User: The target is a bacterial cupin domain-containing protein.

Target sequence: MDVKFFEFDKLPFEKVTDKVYRHYVWGEKIMLVYFKLEKGAIVPEHHHPNEQVTYILKGSVEVTTQGKKYVVKQGEVLILPANVPHRFEALEDCIDLDVFSPPRQDWLDGTDSYLKK

Starting nanobody, numbered sequentially like the target: QVQLQESGGGLVQPGGSLRLSCAASGRIDDVYPMGWFRQAPGKGREFVASILYAYGIIDYTDSVKGRFTISRDNAKNTMYLQMNNLKPEDTATYYCARSGAPGRRVRESKVEHWGQGTQVTVSS

In silico complex, binder last:
């Protein structure tokens, strides 16, 4: 297994949908994602088999999950277990660092149509 | 702005070889796959080959496996398609493509930049 080296902060952004931008790298078991969310960005409610750690580096997001709302602010972490539905709304311009385990195969294979709405 | 320019097409006899080049004029990112598509007259554009350099992932359509080899030279900012044992059914306009999204394989719906195309004709 070769070690992979990336200048993560210099990777170009993919525009995923209006106000939602990302870049990411992955290994065998883990994916690291840098999300840039402009104020009012919405990631529609969805679920996936990946455990997700959401760590807000700047700004705040409202996460709706399991009938509850969490406002996740700078320095705070939300851990979403596998298959738990969730919706994100950026309350301000945000930088959201997400970790997935395993890596998001739907992104790697191009089958993540829920973000294209 | 990234611009892609193909070269190396031409007329060749069955069984012959050609090497296509795709020179890029802007930054090409290691995590965004690049590839080749082709379009024969009266047909839709079809996937030929894809390379994701950072992960060493290469993919081919079945009809070209073992005959075509995709590669990339990052120092020259150039992608290549070596085509060996060419057949009449390989006759098409070949396009290089750069994805606007990360992923294992270049997907036509995600292509952000297309080249102008280079003609490959395999005929006796």
């Amino acid at each position: 297994m070769d070690v992979k080296f990336f200048e993560f902060d210099k990777l170009p952004f993919e525009k995923v949908t209006d106000k939602v931008y990302r870049h990411y790298v992955w290994g065998e078991k883990i994916m690291l994602v840098y999300f840039k969310l402009e104020k009012g960005a919405i990631v529609p409610e969805h679920h996936h088999p990946n455990e997700q750690v959401t760590y807000i580096l700047k700004g705040s997001v409202e996460v709706t999950t399991q009938g509850k709302k969490y406002v996740v602010k700078q320095g705070e972490v939300l851990i979403l277990p596998a298959n738990v539905p969730h919706r994100f709304e950026a309350l301000e311009d945000c930088i959201d660092l997400d970790v997935f385990s395993p890596p998001r195969q739907d992104w790697l294979d191009g089958t993540d149509s829920y973000l294209k709405k | 702005q990234v611009q892609l320019q193909e070269s190396g097409g031409g007329l060749v006899q069955p069984g012959g070889s050609l090497r296509l080049s795709c020179a890029a004029s802007g930054r090409i990112d290691d995590v965004y796959p690049m590839g080749w598509f082709r379009q024969a007259p009266g047909k839709g554009r079809e996937f030929v080959a894809s390379i994701l350099y950072a992960y060493g992932i290469i993919d081919y359509t079945d009809s070209v496996k073992g005959r075509f080899t995709i590669s990339r030279d990052n120092a020259k900012n150039t992608m290549y398609l070596q085509m060996n044992n060419l057949k009449p059914e390989d006759t098409a306009t070949y396009y290089c493509a750069r994805s606007g999204a990360p992923g294992r394989r270049v997907r036509e719906s995600k292509v952000e930049h297309w080249g102008q195309g280079t003609q490959v004709t395999v005929s006796s």

All structures and binding effects here are computed predictions, not measurements.

What does p.Arg104Ala do to the binder?

Expert: Predicted binding is greatly reduced. In CDR3, Arg104 forms a salt bridge with target Asp109 and hydrogen-bonds to Gln105, while resting on Leu108 and pairing with its backbone. Alanine cannot supply the polar side-chain contacts, and the mutant has no reliable pose. The starting design remains the current lead.

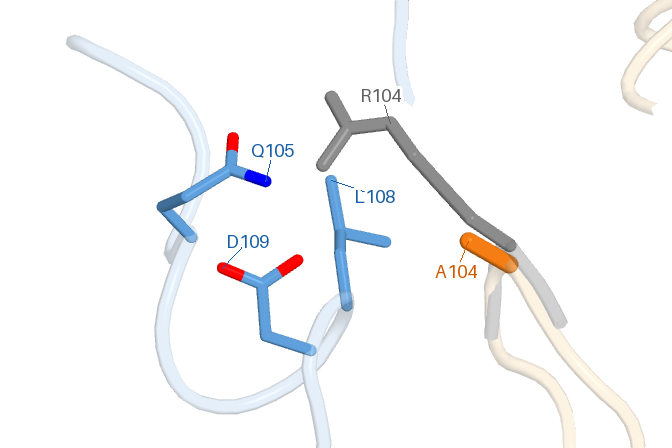
p.Arg104Ala, with the old side chain gray, the new one orange, and target Gln105, Leu108 and Asp109 blue. These views use one predicted model apiece and draw its polar contacts as dashes; the discussion ignores those that don't recur across predictions.

User: What about p.Tyr55Val?

Expert: It is predicted to be highly deleterious. Tyr55 in CDR2 lies against target Phe6 and Trp26 and hydrogen-bonds to the Trp26 backbone. Valine lacks both ring and hydroxyl, which may be why no convincing complex emerges.

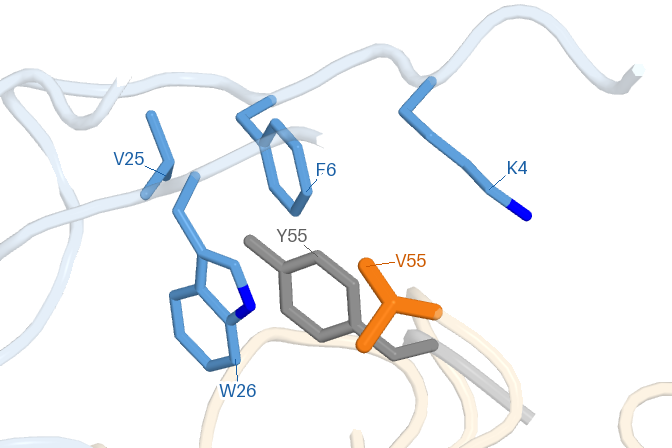
p.Tyr55Val beside target Phe6 and Trp26.

User: And p.Arg107Gln?

Expert: Predicted binding is essentially unchanged, and the substitution is not kept. Arg107 in CDR3 touches target Gly110 and hydrogen-bonds to its backbone. Glutamine bonds to the neighbouring Asp109 backbone instead, apparently an even trade.

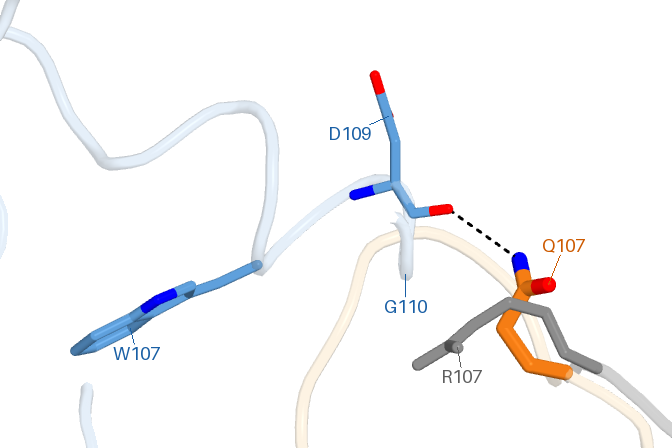
p.Arg107Gln near target Asp109 and Gly110.

User: How does p.Tyr55Met fare?

Expert: It is predicted to destabilize the complex severely, leaving no dependable pose. A flexible hydrophobic chain seems unable to replace tyrosine's ring and hydrogen bond at target Phe6 and Trp26.

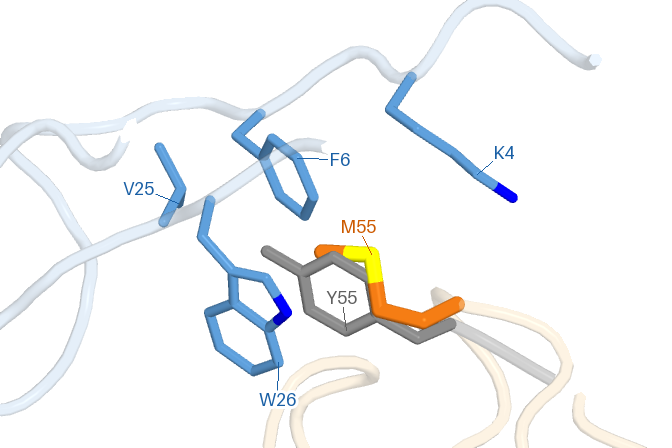
p.Tyr55Met with target Phe6 and Trp26.

User: What happens with p.Val31Ile + p.Ala101Gly?

Expert: Predicted binding is improved, and this mutant becomes the current lead. In CDR1, the larger Ile31 keeps valine's hydrophobic contacts with target Phe6 and Leu11. In CDR3, Gly101 only grazes target Glu14, where alanine rests against it. Binder Arg107 also shifts its packing from target Gly110 to Asp109 and bonds to that backbone. Neither substitution can be credited alone.

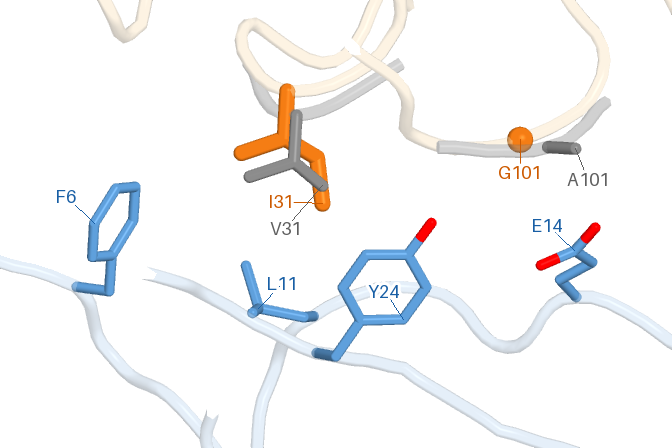
p.Val31Ile + p.Ala101Gly with target Phe6, Leu11 and Glu14.

User: And p.Tyr55Asp + p.Gly103Met?

Expert: The pair is predicted to be harmful and is dropped. Asp55 gains a salt bridge to target Lys4 and hydrogen-bonds to Trp26, but the aromatic packing disappears. In CDR3, Met103 leans on target Leu108, which glycine hardly reaches. Given the other Tyr55 mutants, losing the ring is the likelier cause.

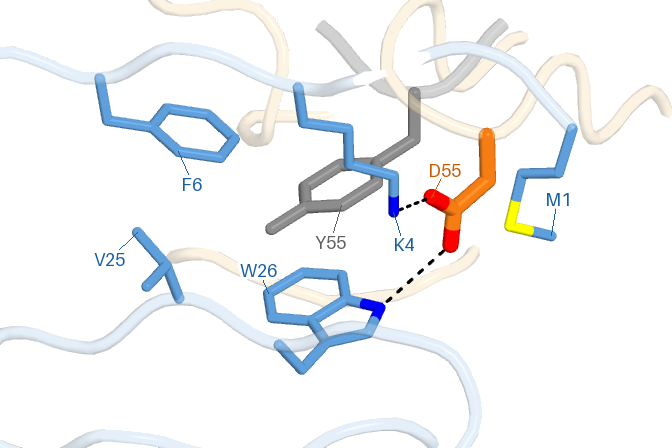
p.Tyr55Asp near target Lys4, Phe6 and Trp26.

User: What does p.Leu52His do?

Expert: It is predicted to be neutral. Histidine at this CDR2 position sits against target Trp26 as leucine does, suggesting that some polarity is tolerated. The current lead keeps leucine.

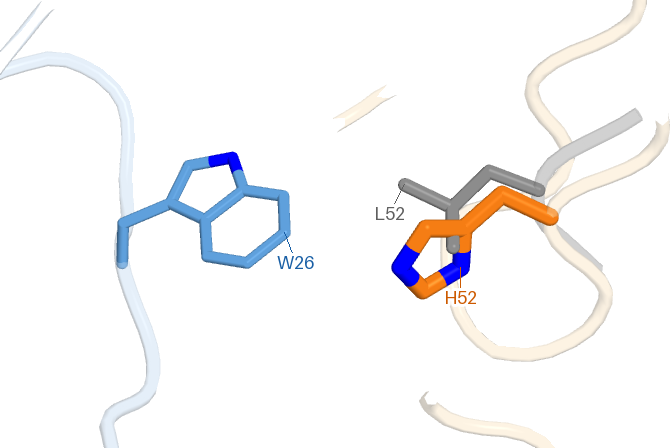
p.Leu52His beside target Trp26.

User: How about p.Arg104Gly?

Expert: Predicted binding is reduced. Glycine preserves the backbone hydrogen bond with target Leu108, but loses arginine's packing there and its bond to Gln105. As with alanine, the missing long side chain probably explains the loss.

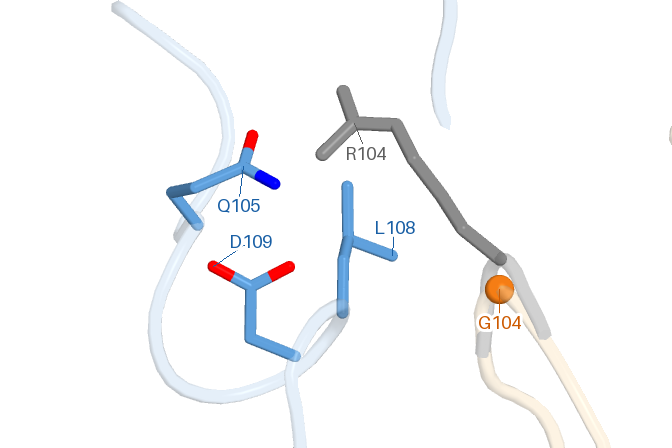
p.Arg104Gly with target Gln105, Leu108 and Asp109.

User: What does p.Tyr55Val do in the current lead?

Expert: It is again predicted to be very harmful. Without tyrosine to cover target Phe6 and Trp26, the nanobody cannot be placed with confidence.

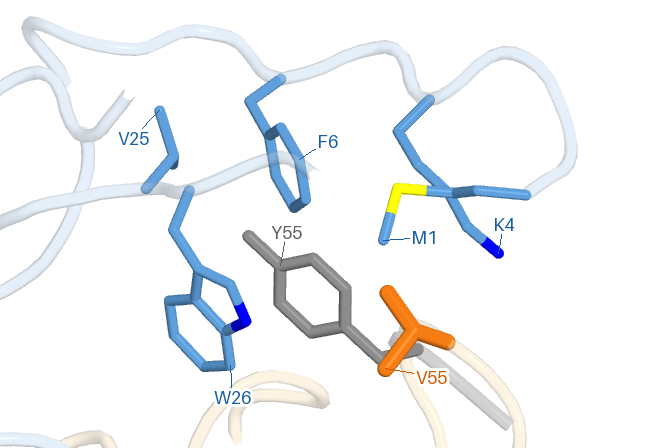
p.Tyr55Val laid onto the earlier design's pose, near target Phe6 and Trp26.

User: And p.Gly103Met alone?

Expert: It is predicted to stabilize the complex strongly and joins the current lead. Glycine only skims target Tyr24, Trp26 and Leu108, whereas methionine settles against Leu108 and Gly110, plausibly filling unused space. Binder Arg107 moves its packing back from target Asp109 to Gly110. This result also points to Asp55 as the liability in the earlier pair.

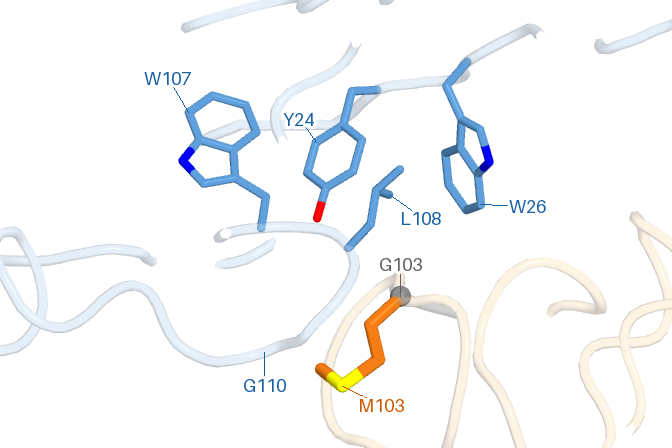
p.Gly103Met among target Tyr24, Trp26, Leu108 and Gly110.

User: What about p.Tyr55Ser?

Expert: Predicted binding is sharply reduced, with no trustworthy pose. Tyrosine here contacts target Met1 as well as Phe6 and Trp26. Serine retains a hydroxyl, but is probably too short to reproduce either that packing or the bond to the Trp26 backbone.

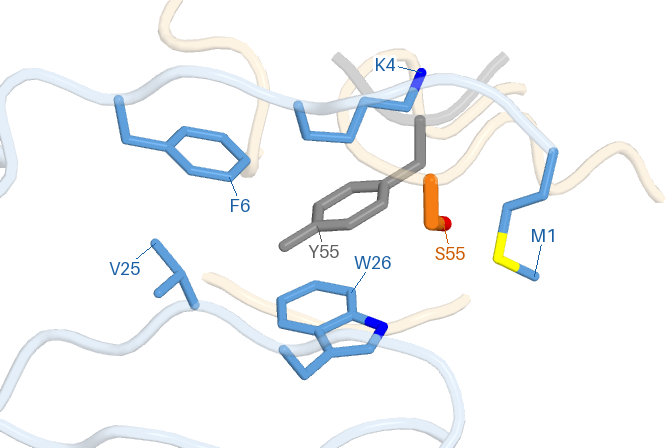
p.Tyr55Ser near target Met1, Phe6 and Trp26.

User: How does p.Leu52Phe fare?

Expert: It is predicted to be strongly deleterious. Despite its size, phenylalanine loses most of leucine's contact with target Trp26. Binder Ile31 gains contact with target Leu11, but binder Tyr55, Pro102 and Arg107 lose interactions with target Met1, Tyr24 and Gly110, respectively. A ring bulkier than histidine's may unseat the neighbouring loops.

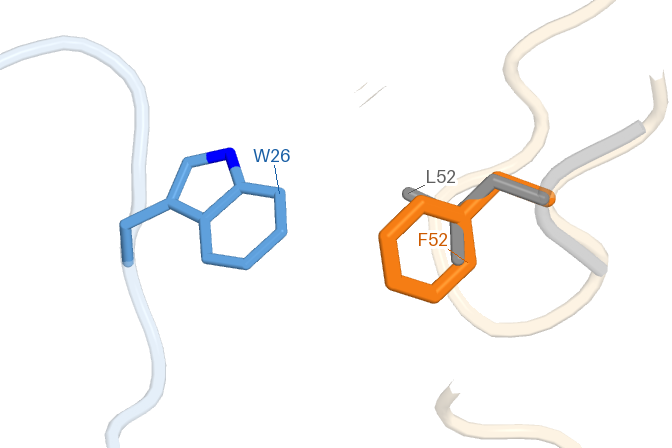
p.Leu52Phe beside target Trp26.

User: And p.Pro102Gln?

Expert: This CDR3 substitution is predicted to be beneficial and is carried forward. Glutamine keeps proline's packing and backbone hydrogen bond with target Tyr24. It adds a bond to the Tyr24 backbone and another from its own backbone to target Glu14. Proline has no hydrogen-bond donor, so supplying donors may be the advantage. Elsewhere, binder Ile31 gains contact with target Leu11, while losses include binder Met103's contact with target Leu108 and binder Arg104's bond to target Gln105.

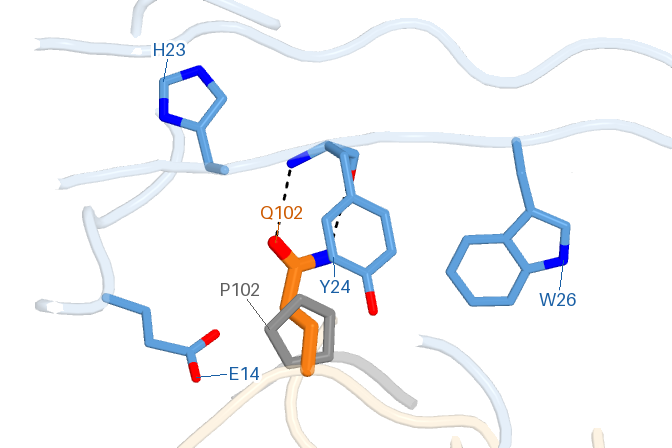
p.Pro102Gln with target Glu14 and Tyr24.

User: What happens with p.Gln102Glu + p.Met103Trp?

Expert: Together they are predicted to destabilize the complex greatly. Glu102 holds on to target Tyr24 and reaches His23, but loses the bond to Glu14. Trp103 keeps the contact with target Gly110 and bonds to the backbone of target Trp107, while binder Arg104 loses its salt bridge to target Asp109. Repulsion near Glu14 or tryptophan's bulk could be responsible, but their effects cannot be separated.

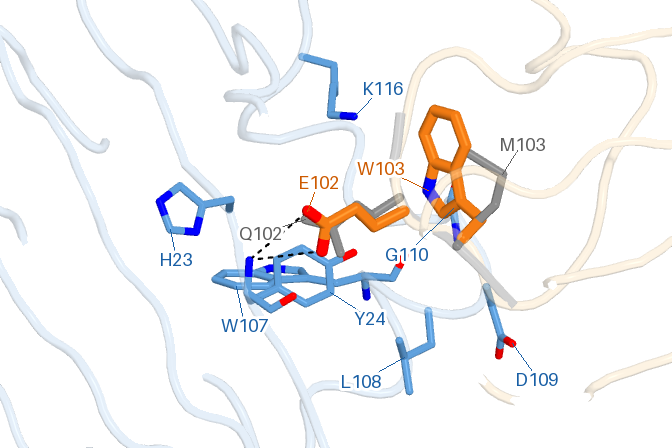
p.Gln102Glu + p.Met103Trp near target His23, Tyr24, Trp107 and Gly110.

User: What does p.Arg107Met do?

Expert: It is predicted to be harmless, though the current lead keeps arginine. Methionine still touches target Gly110 but gives up the bond to the Asp109 backbone, and binder Met103 loses contact with Gly110. As with glutamine, the positive charge here appears dispensable.

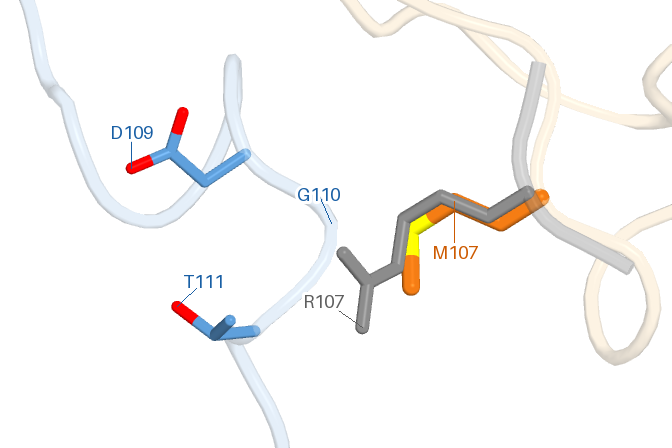
p.Arg107Met beside target Asp109 and Gly110.

User: And p.Leu52Phe in the current lead?

Expert: Predicted binding is again greatly reduced. Unlike leucine on target Trp26, phenylalanine finds no lasting contact, and binder Gln102 loses its backbone bonds to target Glu14 and Tyr24. New contacts from binder Ile31 to target Phe6 and from binder Arg104 to target Gln105 apparently do not compensate.

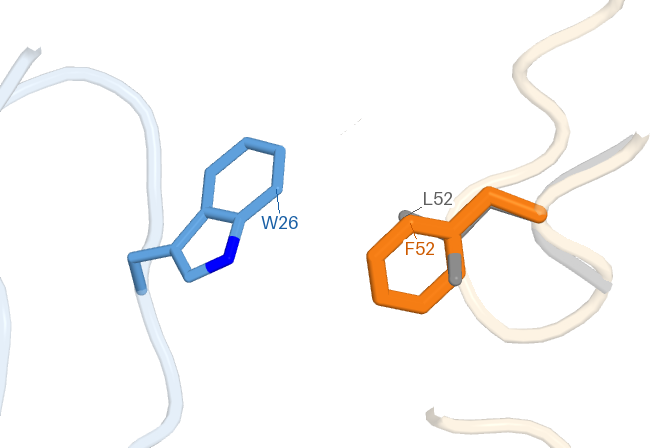
p.Leu52Phe with target Trp26.

User: Which design comes out best overall?

Expert: It is p.Val31Ile + p.Ala101Gly + p.Pro102Gln + p.Gly103Met. Its predicted binding is greatly improved over the start, and its interface is modelled with confidence.

Final sequence: QVQLQESGGGLVQPGGSLRLSCAASGRIDDIYPMGWFRQAPGKGREFVASILYAYGIIDYTDSVKGRFTISRDNAKNTMYLQMNNLKPEDTATYYCARSGGQMRRVRESKVEHWGQGTQVTVSS

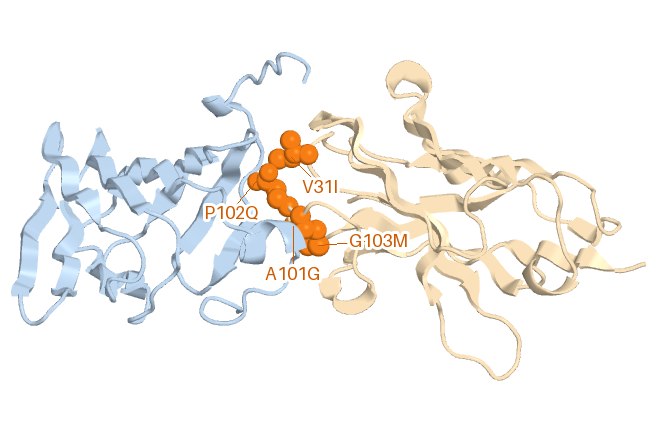
The whole final complex, with the target pale blue, the binder pale orange and the side chains that differ from the start as orange spheres.

User: What does this target want from a binder?

Expert: The predictions favor covering target Phe6 and Trp26 with binder Tyr55, supported by Ala54 and a medium-sized side chain, leucine or histidine, at 52. In CDR1, Asp29, Tyr32 and a branched hydrophobic residue at 31 cover the target's Leu11 and Pro12 stretch. Isoleucine at 31 is supported only in combination with Gly101.

In CDR3, they favor Gln102 for hydrogen bonds to target Glu14 and Tyr24, with Met103 and Arg104 against the target's Leu108 to Gly110 segment. Binder position 107 is more permissive, accepting arginine, glutamine or methionine.

They disfavor valine, methionine, serine and probably aspartate at binder position 55, along with shortening Arg104, placing phenylalanine at 52, or combining Glu102 with Trp103.